# Design review: a nanobody against a BolA family transcriptional regulator

The target is a BolA family transcriptional regulator from Betaproteobacteria.

Target sequence: MPVVDLIRERLQTLDPLVLEIGDESHLHKGHAGNTGGGHYAVLVVSRHFEGASRLNRQKTVKSLLKDLFSDGIIHALGIRAAAPDEYFHTAD

Starting nanobody, numbered sequentially rather than by an antibody scheme: QLQLVESGGGLVQAGGSMRLSCAASGSIIGALMGWHRQAPGKQRELVAAIKDDHTLYDDSVKGRFTISRDNTKNTVYLQMNSLKVEDTAVYYCARRDKEEPERLYWGQGTQVTVSS

Predicted complex (target, then binder):
């Protein structure tokens, strides 16, 4: 199963209105013999983020992907997490 | 240039029903579409949203309003049932294709007035 599909499966518990996942590993090619995990970016829009701080949103997403980090599948993850109403009103 | 045109608003008695339409000048496939409302003296608030097979509703309208779309007509609908006076507002259609600000589009709005 592709890593993007694993990430998507894990994040379904947030019942996201928007879930977009990118594999950015090609942007970080840089050393021979590096067998570490990939670089990914997620945009997730969910009511679970209503009233939540930016830090708590980061923690929520990372906790749902904890096994993928600990198994070395994900090396780095860029997270954009928004509540639905703010997503329609913010420039991010 | 994409345009969104709302229609279907007007005056309705409490308990009644009304359907709003939002016609887009281009394809809505894959877009995040939403209905927002702004009551007098209040901030604009999200009422309902749809992307692909996913829908979301504000708690105040859940069970009474239904968002839907017709991709062949590039149109999004808001079916409003069991209308209450507190549903009185200008209703706006919104579209967001990407996370970038230049991809956020708004219609001009349609007035819904619910009388007791």
């Amino acid at each position: 199963m592709p890593v993007v599909d694993l990430i998507r499966e894990r994040l379904q518990t947030l019942d996201p209105l928007v879930l977009e996942i990118g594999d950015e590993s090609h942007l970080h090619k840089g050393h021979a013999g590096n067998t570490g995990g990939g670089h990914y970016a997620v945009l997730v829009v969910s009511r679970h983020f209503e009233g939540a701080s930016r830090l708590n949103r980061q923690k929520t997403v990372k906790s749902l992907l904890k096994d993928l980090f600990s198994d070395g599948i994900i090396h780095a993850l860029g997270i954009r997490a928004a509540a639905p109403d703010e997503y329609f009103h913010t420039a991010d | 240039q994409l345009q969104l045109v709302e229609s279907g608003g007007g005056l309705v008695q409490a308990g009644g029903s009304m359907r709003l339409s939002c016609a887009a000048s281009g394809s809505i496939i894959g877009a995040l579409m939403g209905w927002h409302r702004q009551a007098p003296g209040k901030q604009r608030e999200l009422v309902a949203a749809i992307k692909d097979d996913h829908t979301l509703y504000d708690d105040s309208v859940k069970g009474r309003f239904t968002i839907s779309r017709d991709n062949t007509k590039n149109t999004v609908y808001l079916q409003m049932n069991s209308l209450k006076v507190e549903d009185t507002a200008v209703y706006y259609c919104a579209r967001r294709d990407k996370e970038e600000p230049e991809r956020l589009y708004w219609g001009q709005g349609t007035q819904v007035t619910v009388s007791s």

All structures described here are predicted, and each effect on binding is computed from the modelled interface rather than measured.

## R96I

Replacing R96 in CDR3 with isoleucine is predicted to diminish binding sharply. In the starting design, the arginine lies against target Y87 and hydrogen-bonds to its backbone, despite the nearby positive charge of target R80. Isoleucine is shorter, its side chain cannot donate that bond, and the variant has no reliable placement on the target. The arginine's contacts appear to outweigh any charge repulsion, and R96 stays.

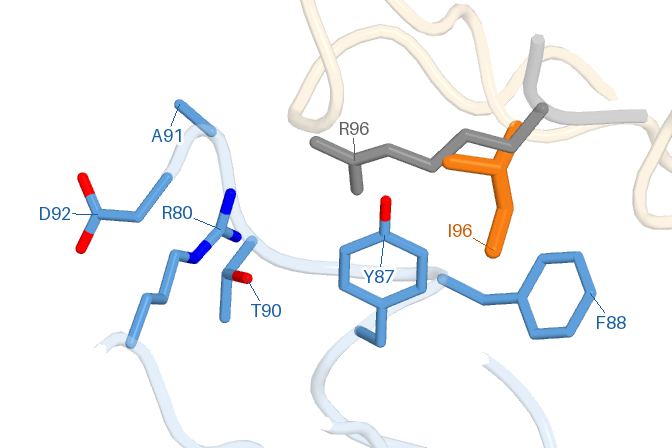
R96I is laid onto the earlier design's pose near target R80, Y87 and F88, with the old side chain gray, the new one orange and target residues blue. These views use one predicted model apiece and draw its polar contacts as dashes; some don't hold up in repeat predictions, and the text doesn't count them.

## H54Y

H54Y, in CDR2, is computed to be strongly unfavorable. The histidine only grazes target P16 and L17, yet with tyrosine the model no longer settles on a binding arrangement. The larger ring may be hard to accommodate, although such light contacts do not explain so large an effect.

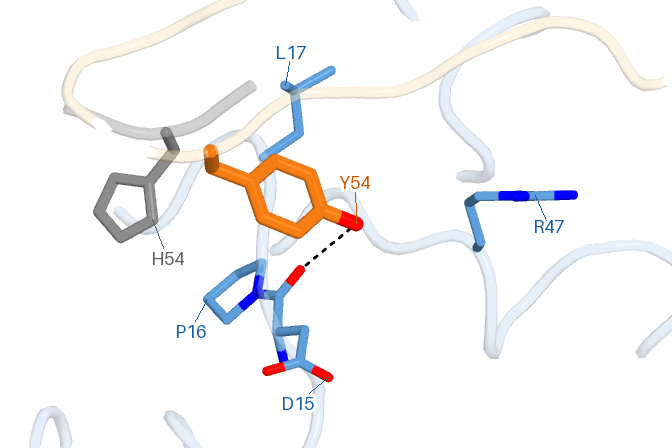
H54Y is shown with target D15, P16, L17 and R47.

## E102F

The CDR3 change E102F is expected to hurt binding. The glutamate has no consistent partner in the starting complex, and the phenylalanine variant cannot be placed with confidence. Trading a charge for an aromatic ring might alter how the loop behaves, but the contacts offer no explanation. The starting design remains the best design so far.

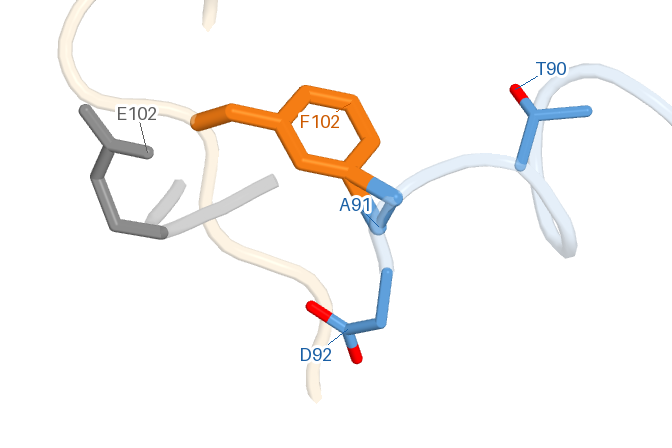
E102F appears alongside target T90, A91 and D92.

## L56Y

With L56Y in CDR2, predicted binding is greatly improved. Leucine rests against target R47 and P84. Tyrosine keeps those contacts, reaches target L17 and forms a hydrogen bond with target E50. Next door, binder Y57 gains a backbone hydrogen bond to target R47.

Tyrosine probably suits this site because its ring can cover nonpolar surface while its hydroxyl meets an acidic partner. The change is carried forward.

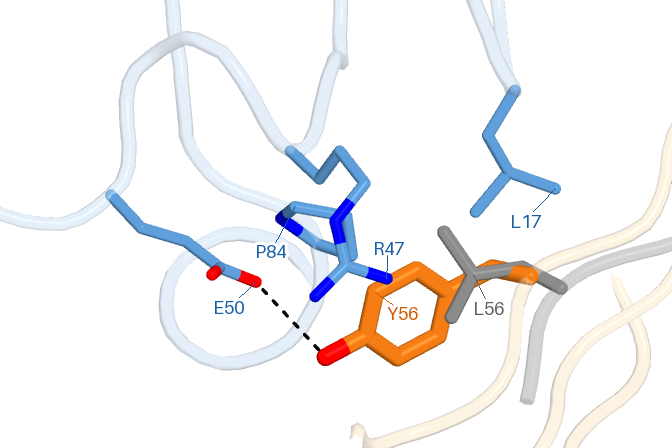
L56Y is drawn among target L17, R47, E50 and P84.

## K98V

Changing K98 in CDR3 to valine is predicted to boost binding. Lysine makes no lasting contact with the target, whereas valine sits against target strand residues V18 and E20. Elsewhere, binder K51 gains a salt bridge to target E20, and binder R96 now touches target F88.

A short, branched side chain may settle onto the strand more readily than a long, flexible one. V98 joins Y56 in the best design so far.

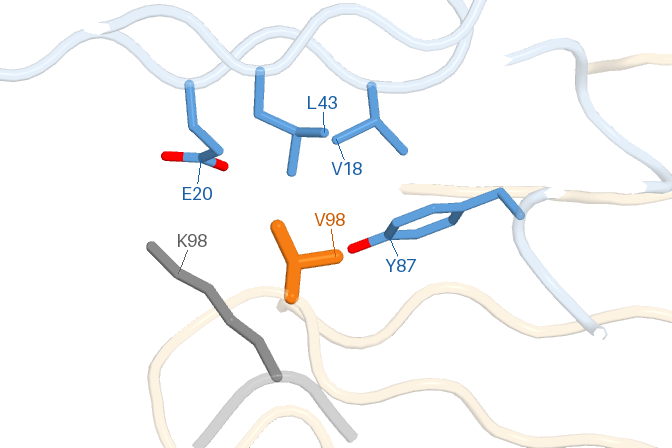
K98V is shown beside target V18, E20, L43 and Y87.

## V98R

At the same position, V98R is predicted to be harmful. Arginine stays in contact with target E20 and forms a salt bridge to it, but gives up valine's contact with target V18. The bridge from binder K51 to E20 disappears, as does the packing of binder R96 and L104 against target F88 and A91, respectively.

The new charge pair seems merely to replace an existing one while costing nonpolar contact. Valine is retained.

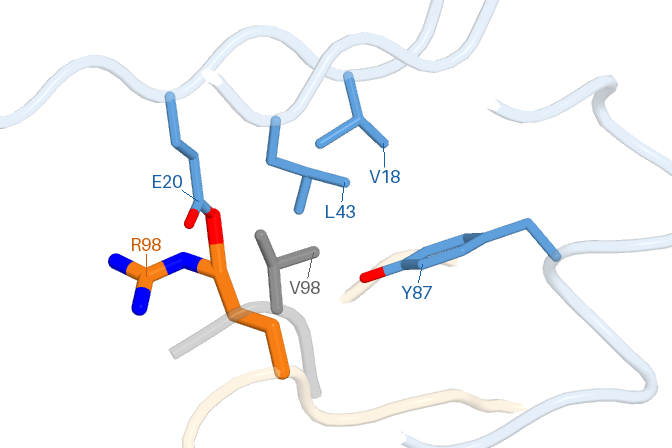
The view of V98R includes target V18, E20, L43 and Y87.

## A49N

Predicted binding is much reduced by A49N in CDR2. The alanine's methyl group nestles against target L17 and F88, and the asparagine variant yields no trustworthy complex. A likely reason is that the amide needs more room than this spot provides, and the hydrophobic side chains around it offer no hydrogen bonds in return.

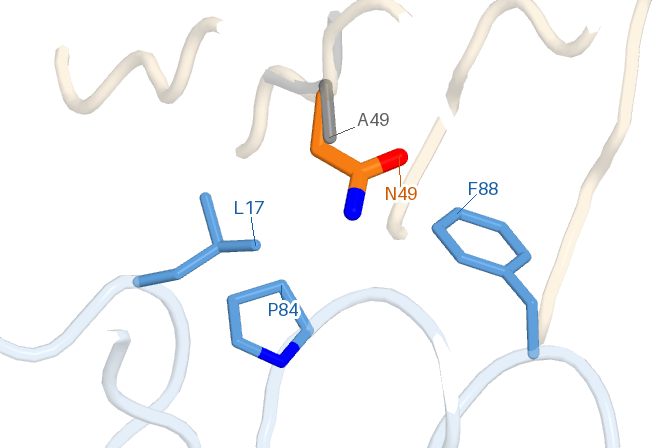
A49N is superimposed on the earlier design's pose, with target L17, P84 and F88.

## M33L, R96Y and L104I

Together, M33L in CDR1 and R96Y and L104I in CDR3 are computed to be highly unfavorable. Position 33 loses its faint contact with target F88. Tyrosine at 96 still meets F88, but lacks arginine's hydrogen bond to the target Y87 backbone and its packing against Y87 and A91. Isoleucine at 104 loses leucine's hold on target F88 and A91.

The framework also loosens, with binder H36 leaving target F88 and binder L46 losing both its contact with target P84 and its backbone hydrogen bond to target D85. New hydrogen bonds from binder H54, Y56 and V98 to target P16, R47 and Y87, respectively, evidently do not compensate. No single change can be blamed, and none is kept.

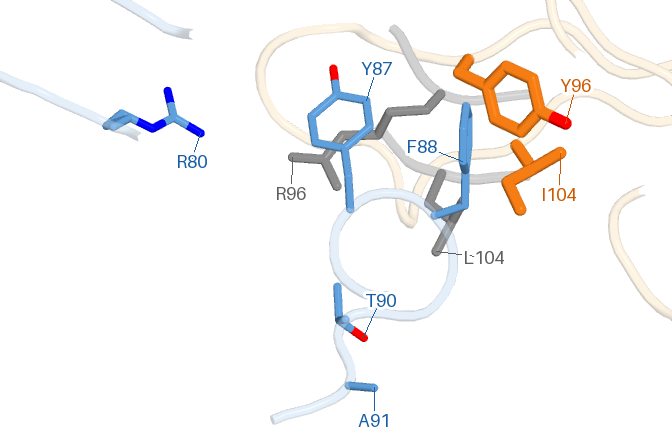
R96Y and L104I are pictured with target R80, Y87, F88 and A91.

## H54W

Tryptophan in place of H54 is expected to hurt binding considerably. In the best design so far, this CDR2 histidine leans on target L17, but after the change the nanobody's placement becomes uncertain. Taken with H54Y, this suggests that the position poorly tolerates aromatic rings larger than histidine's.

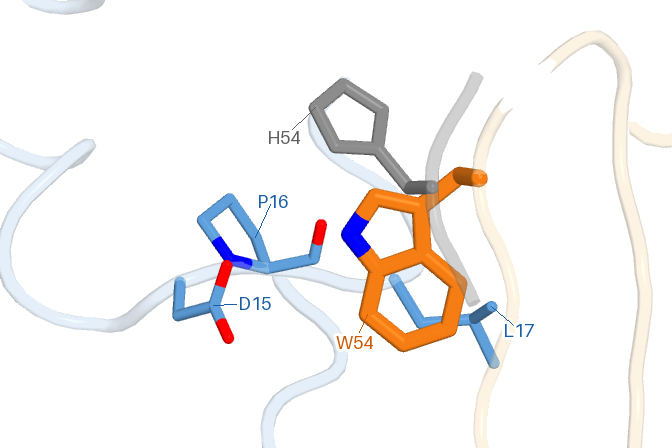
H54W is seen next to target D15, P16 and L17.

## A49F

A49F is predicted to be very harmful. The alanine's contacts with target L17 and F88 give way to a complex that cannot be modelled reliably. Phenylalanine matches the hydrophobic character of those residues, so its result alongside that of asparagine points to size as the likely constraint at this CDR2 position.

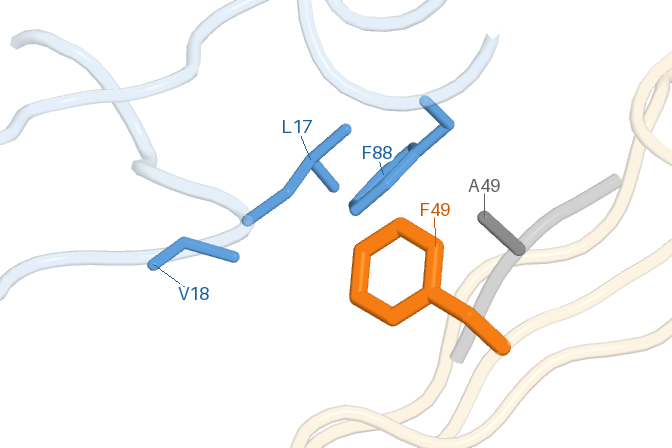
A49F is displayed with target L17, V18 and F88.

## L32F

In CDR1, L32F is predicted to diminish binding substantially. Phenylalanine touches the same target residues as leucine: L17, V18, Y87 and F88. The losses lie elsewhere, as binder A49 parts from target L17 and binder L104 from target A91.

The larger, rigid ring may prop the surfaces apart, so that keeping the same neighbors does not preserve the fit. Leucine stays.

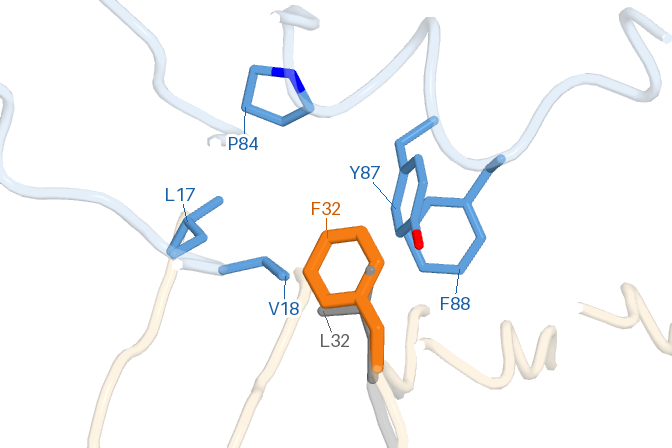
L32F is drawn amid target L17, V18, P84, Y87 and F88.

## Y56N, A94V and R103S

Combining Y56N in CDR2 with A94V and R103S in CDR3 leaves predicted binding greatly reduced. Asparagine at 56 still contacts target L17, R47 and P84, but lacks the hydrogen bond to target E50. Valine at 94 touches target F88 as alanine does, and neither residue at 103 engages the target consistently.

Also lost are the backbone hydrogen bond from binder L46 to target D85, the packing of binder R96 against target F88, and a salt bridge that binder E102 makes with target R80 in the best design so far. Shorter reach at 56 and crowding at 94 are both plausible causes, but this variant cannot separate them. It is set aside.

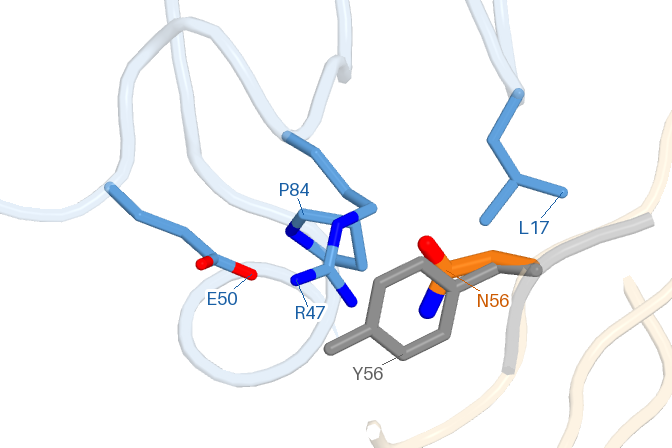
Y56N is shown with target L17, R47, E50 and P84.

## G34P

The CDR1 change G34P is computed to be strongly unfavorable. Glycine makes only glancing contact with target F88, and the proline variant has no dependable bound position. Proline adds bulk, restricts the backbone and removes an amide hydrogen, so it could either crowd F88 or distort the nanobody locally.

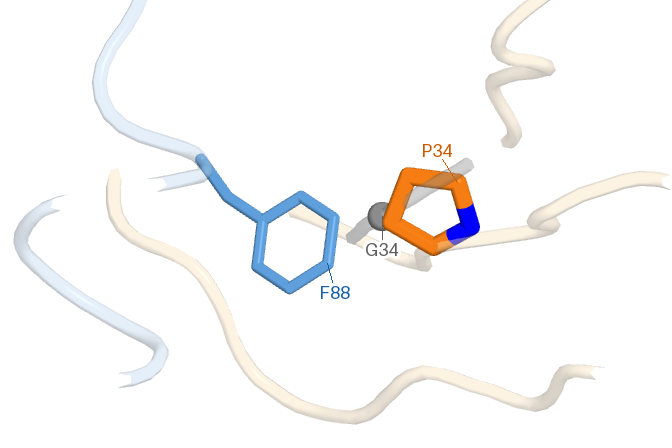
G34P appears beside target F88.

## A49Y

Putting tyrosine at position 49 is expected to hurt binding severely. Where alanine fits against target L17 and F88, the variant produces no convincing arrangement. An amide, a nonpolar ring and a hydroxyl-bearing ring all fare poorly here, which supports the inference that space is tight. A49 is retained.

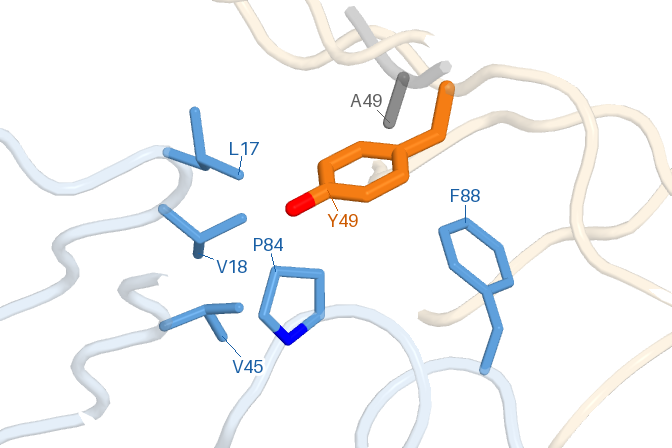
A49Y is pictured among target L17, V18, V45, P84 and F88.

## H54K

H54K is predicted to be harmless, leaving binding essentially unchanged. Lysine preserves the histidine's contact with target L17 and adds a salt bridge to target D15, while binder V98 picks up contact with target Y87.

A flexible chain may fit where tyrosine and tryptophan do not. The salt bridge brings no clear advantage, perhaps because water competes for charges at the edge of an interface. The best design so far keeps H54.

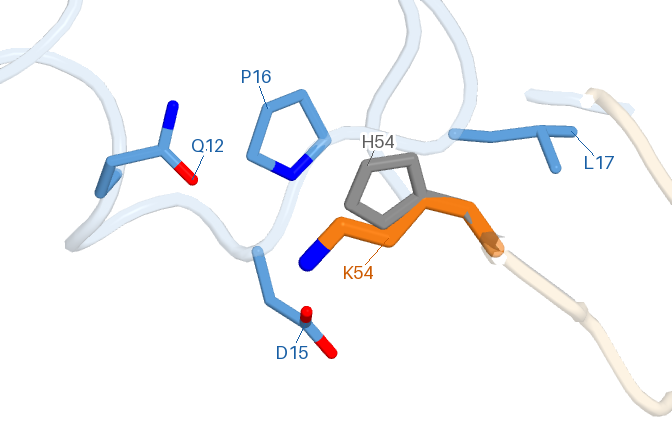
H54K is drawn with target Q12, D15, P16 and L17.

## M33Y, K51R and P101N

The combination of M33Y in CDR1, K51R in CDR2 and P101N in CDR3 is predicted to be helpful. Tyrosine at 33 only brushes target F88, much like methionine. Arginine at 51 keeps the salt bridge to target E20 but drops lysine's contact with target V18. Position 101 has no regular target partner before or after.

Binder E102 gains a hydrogen bond to target Y87, and binder R96 is no longer close to the like charge of target R80. Against that, R96 stops touching target F88 and binder L104 leaves target A91. Better polar interactions around CDR3 may account for the gain, though no individual change can take the credit. All three are kept.

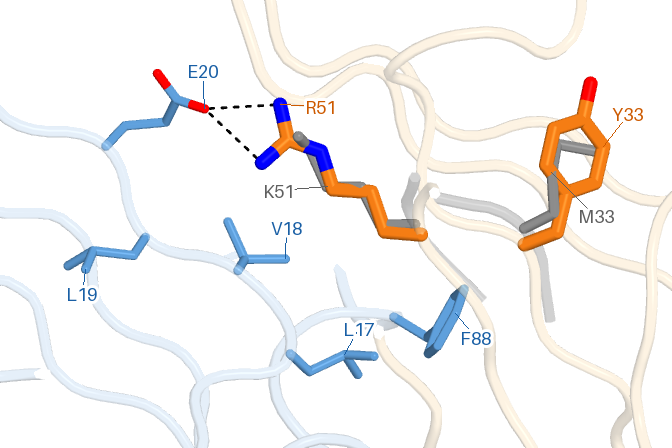
K51R and M33Y are shown with target L17, V18, L19, E20 and F88.

## The design with M33Y, K51R, L56Y, K98V and P101N

This is the best design overall. Its predicted binding is greatly improved over the start, and its interface is modelled with confidence.

Final sequence: QLQLVESGGGLVQAGGSMRLSCAASGSIIGALYGWHRQAPGKQRELVAAIRDDHTYYDDSVKGRFTISRDNTKNTVYLQMNSLKVEDTAVYYCARRDVEENERLYWGQGTQVTVSS

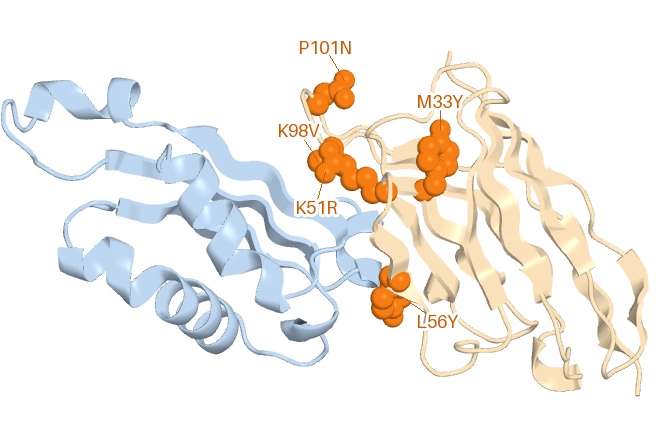
The whole final complex has the target in pale blue and the binder in pale orange, with side chains that differ from the start as orange spheres.

## What this target wants from a binder

The predictions favor a close, largely nonpolar fit around target F88 and the nearby L17, V18, P84 and Y87. Binder L32, H36, L46, A49, A94 and L104 surround F88, and L46 adds a backbone hydrogen bond to target D85. Modest size appears to matter here, with alanine preferred at 49, leucine over phenylalanine at 32, and glycine over proline at 34.

Around this core, the models favor tyrosine at binder position 56, which spans target L17, R47 and P84 and hydrogen-bonds to E50. Binder Y57 and D59 also hold target R47, by a backbone hydrogen bond and a salt bridge. Target V18 and E20 are best served by a compact valine at 98, with a positive partner for E20 at 51. Arginine at 96 bonds to the target backbone at Y87 and H89, and glutamate at 102 pairs with target R80 and Y87. Histidine and lysine are about equally acceptable at 54.

The predictions argue against enlarging binder position 49, placing tyrosine or tryptophan at 54, or swapping R96 or E102 for hydrophobic residues. They also discourage adding a salt bridge at the expense of existing packing, as arginine at 98 does.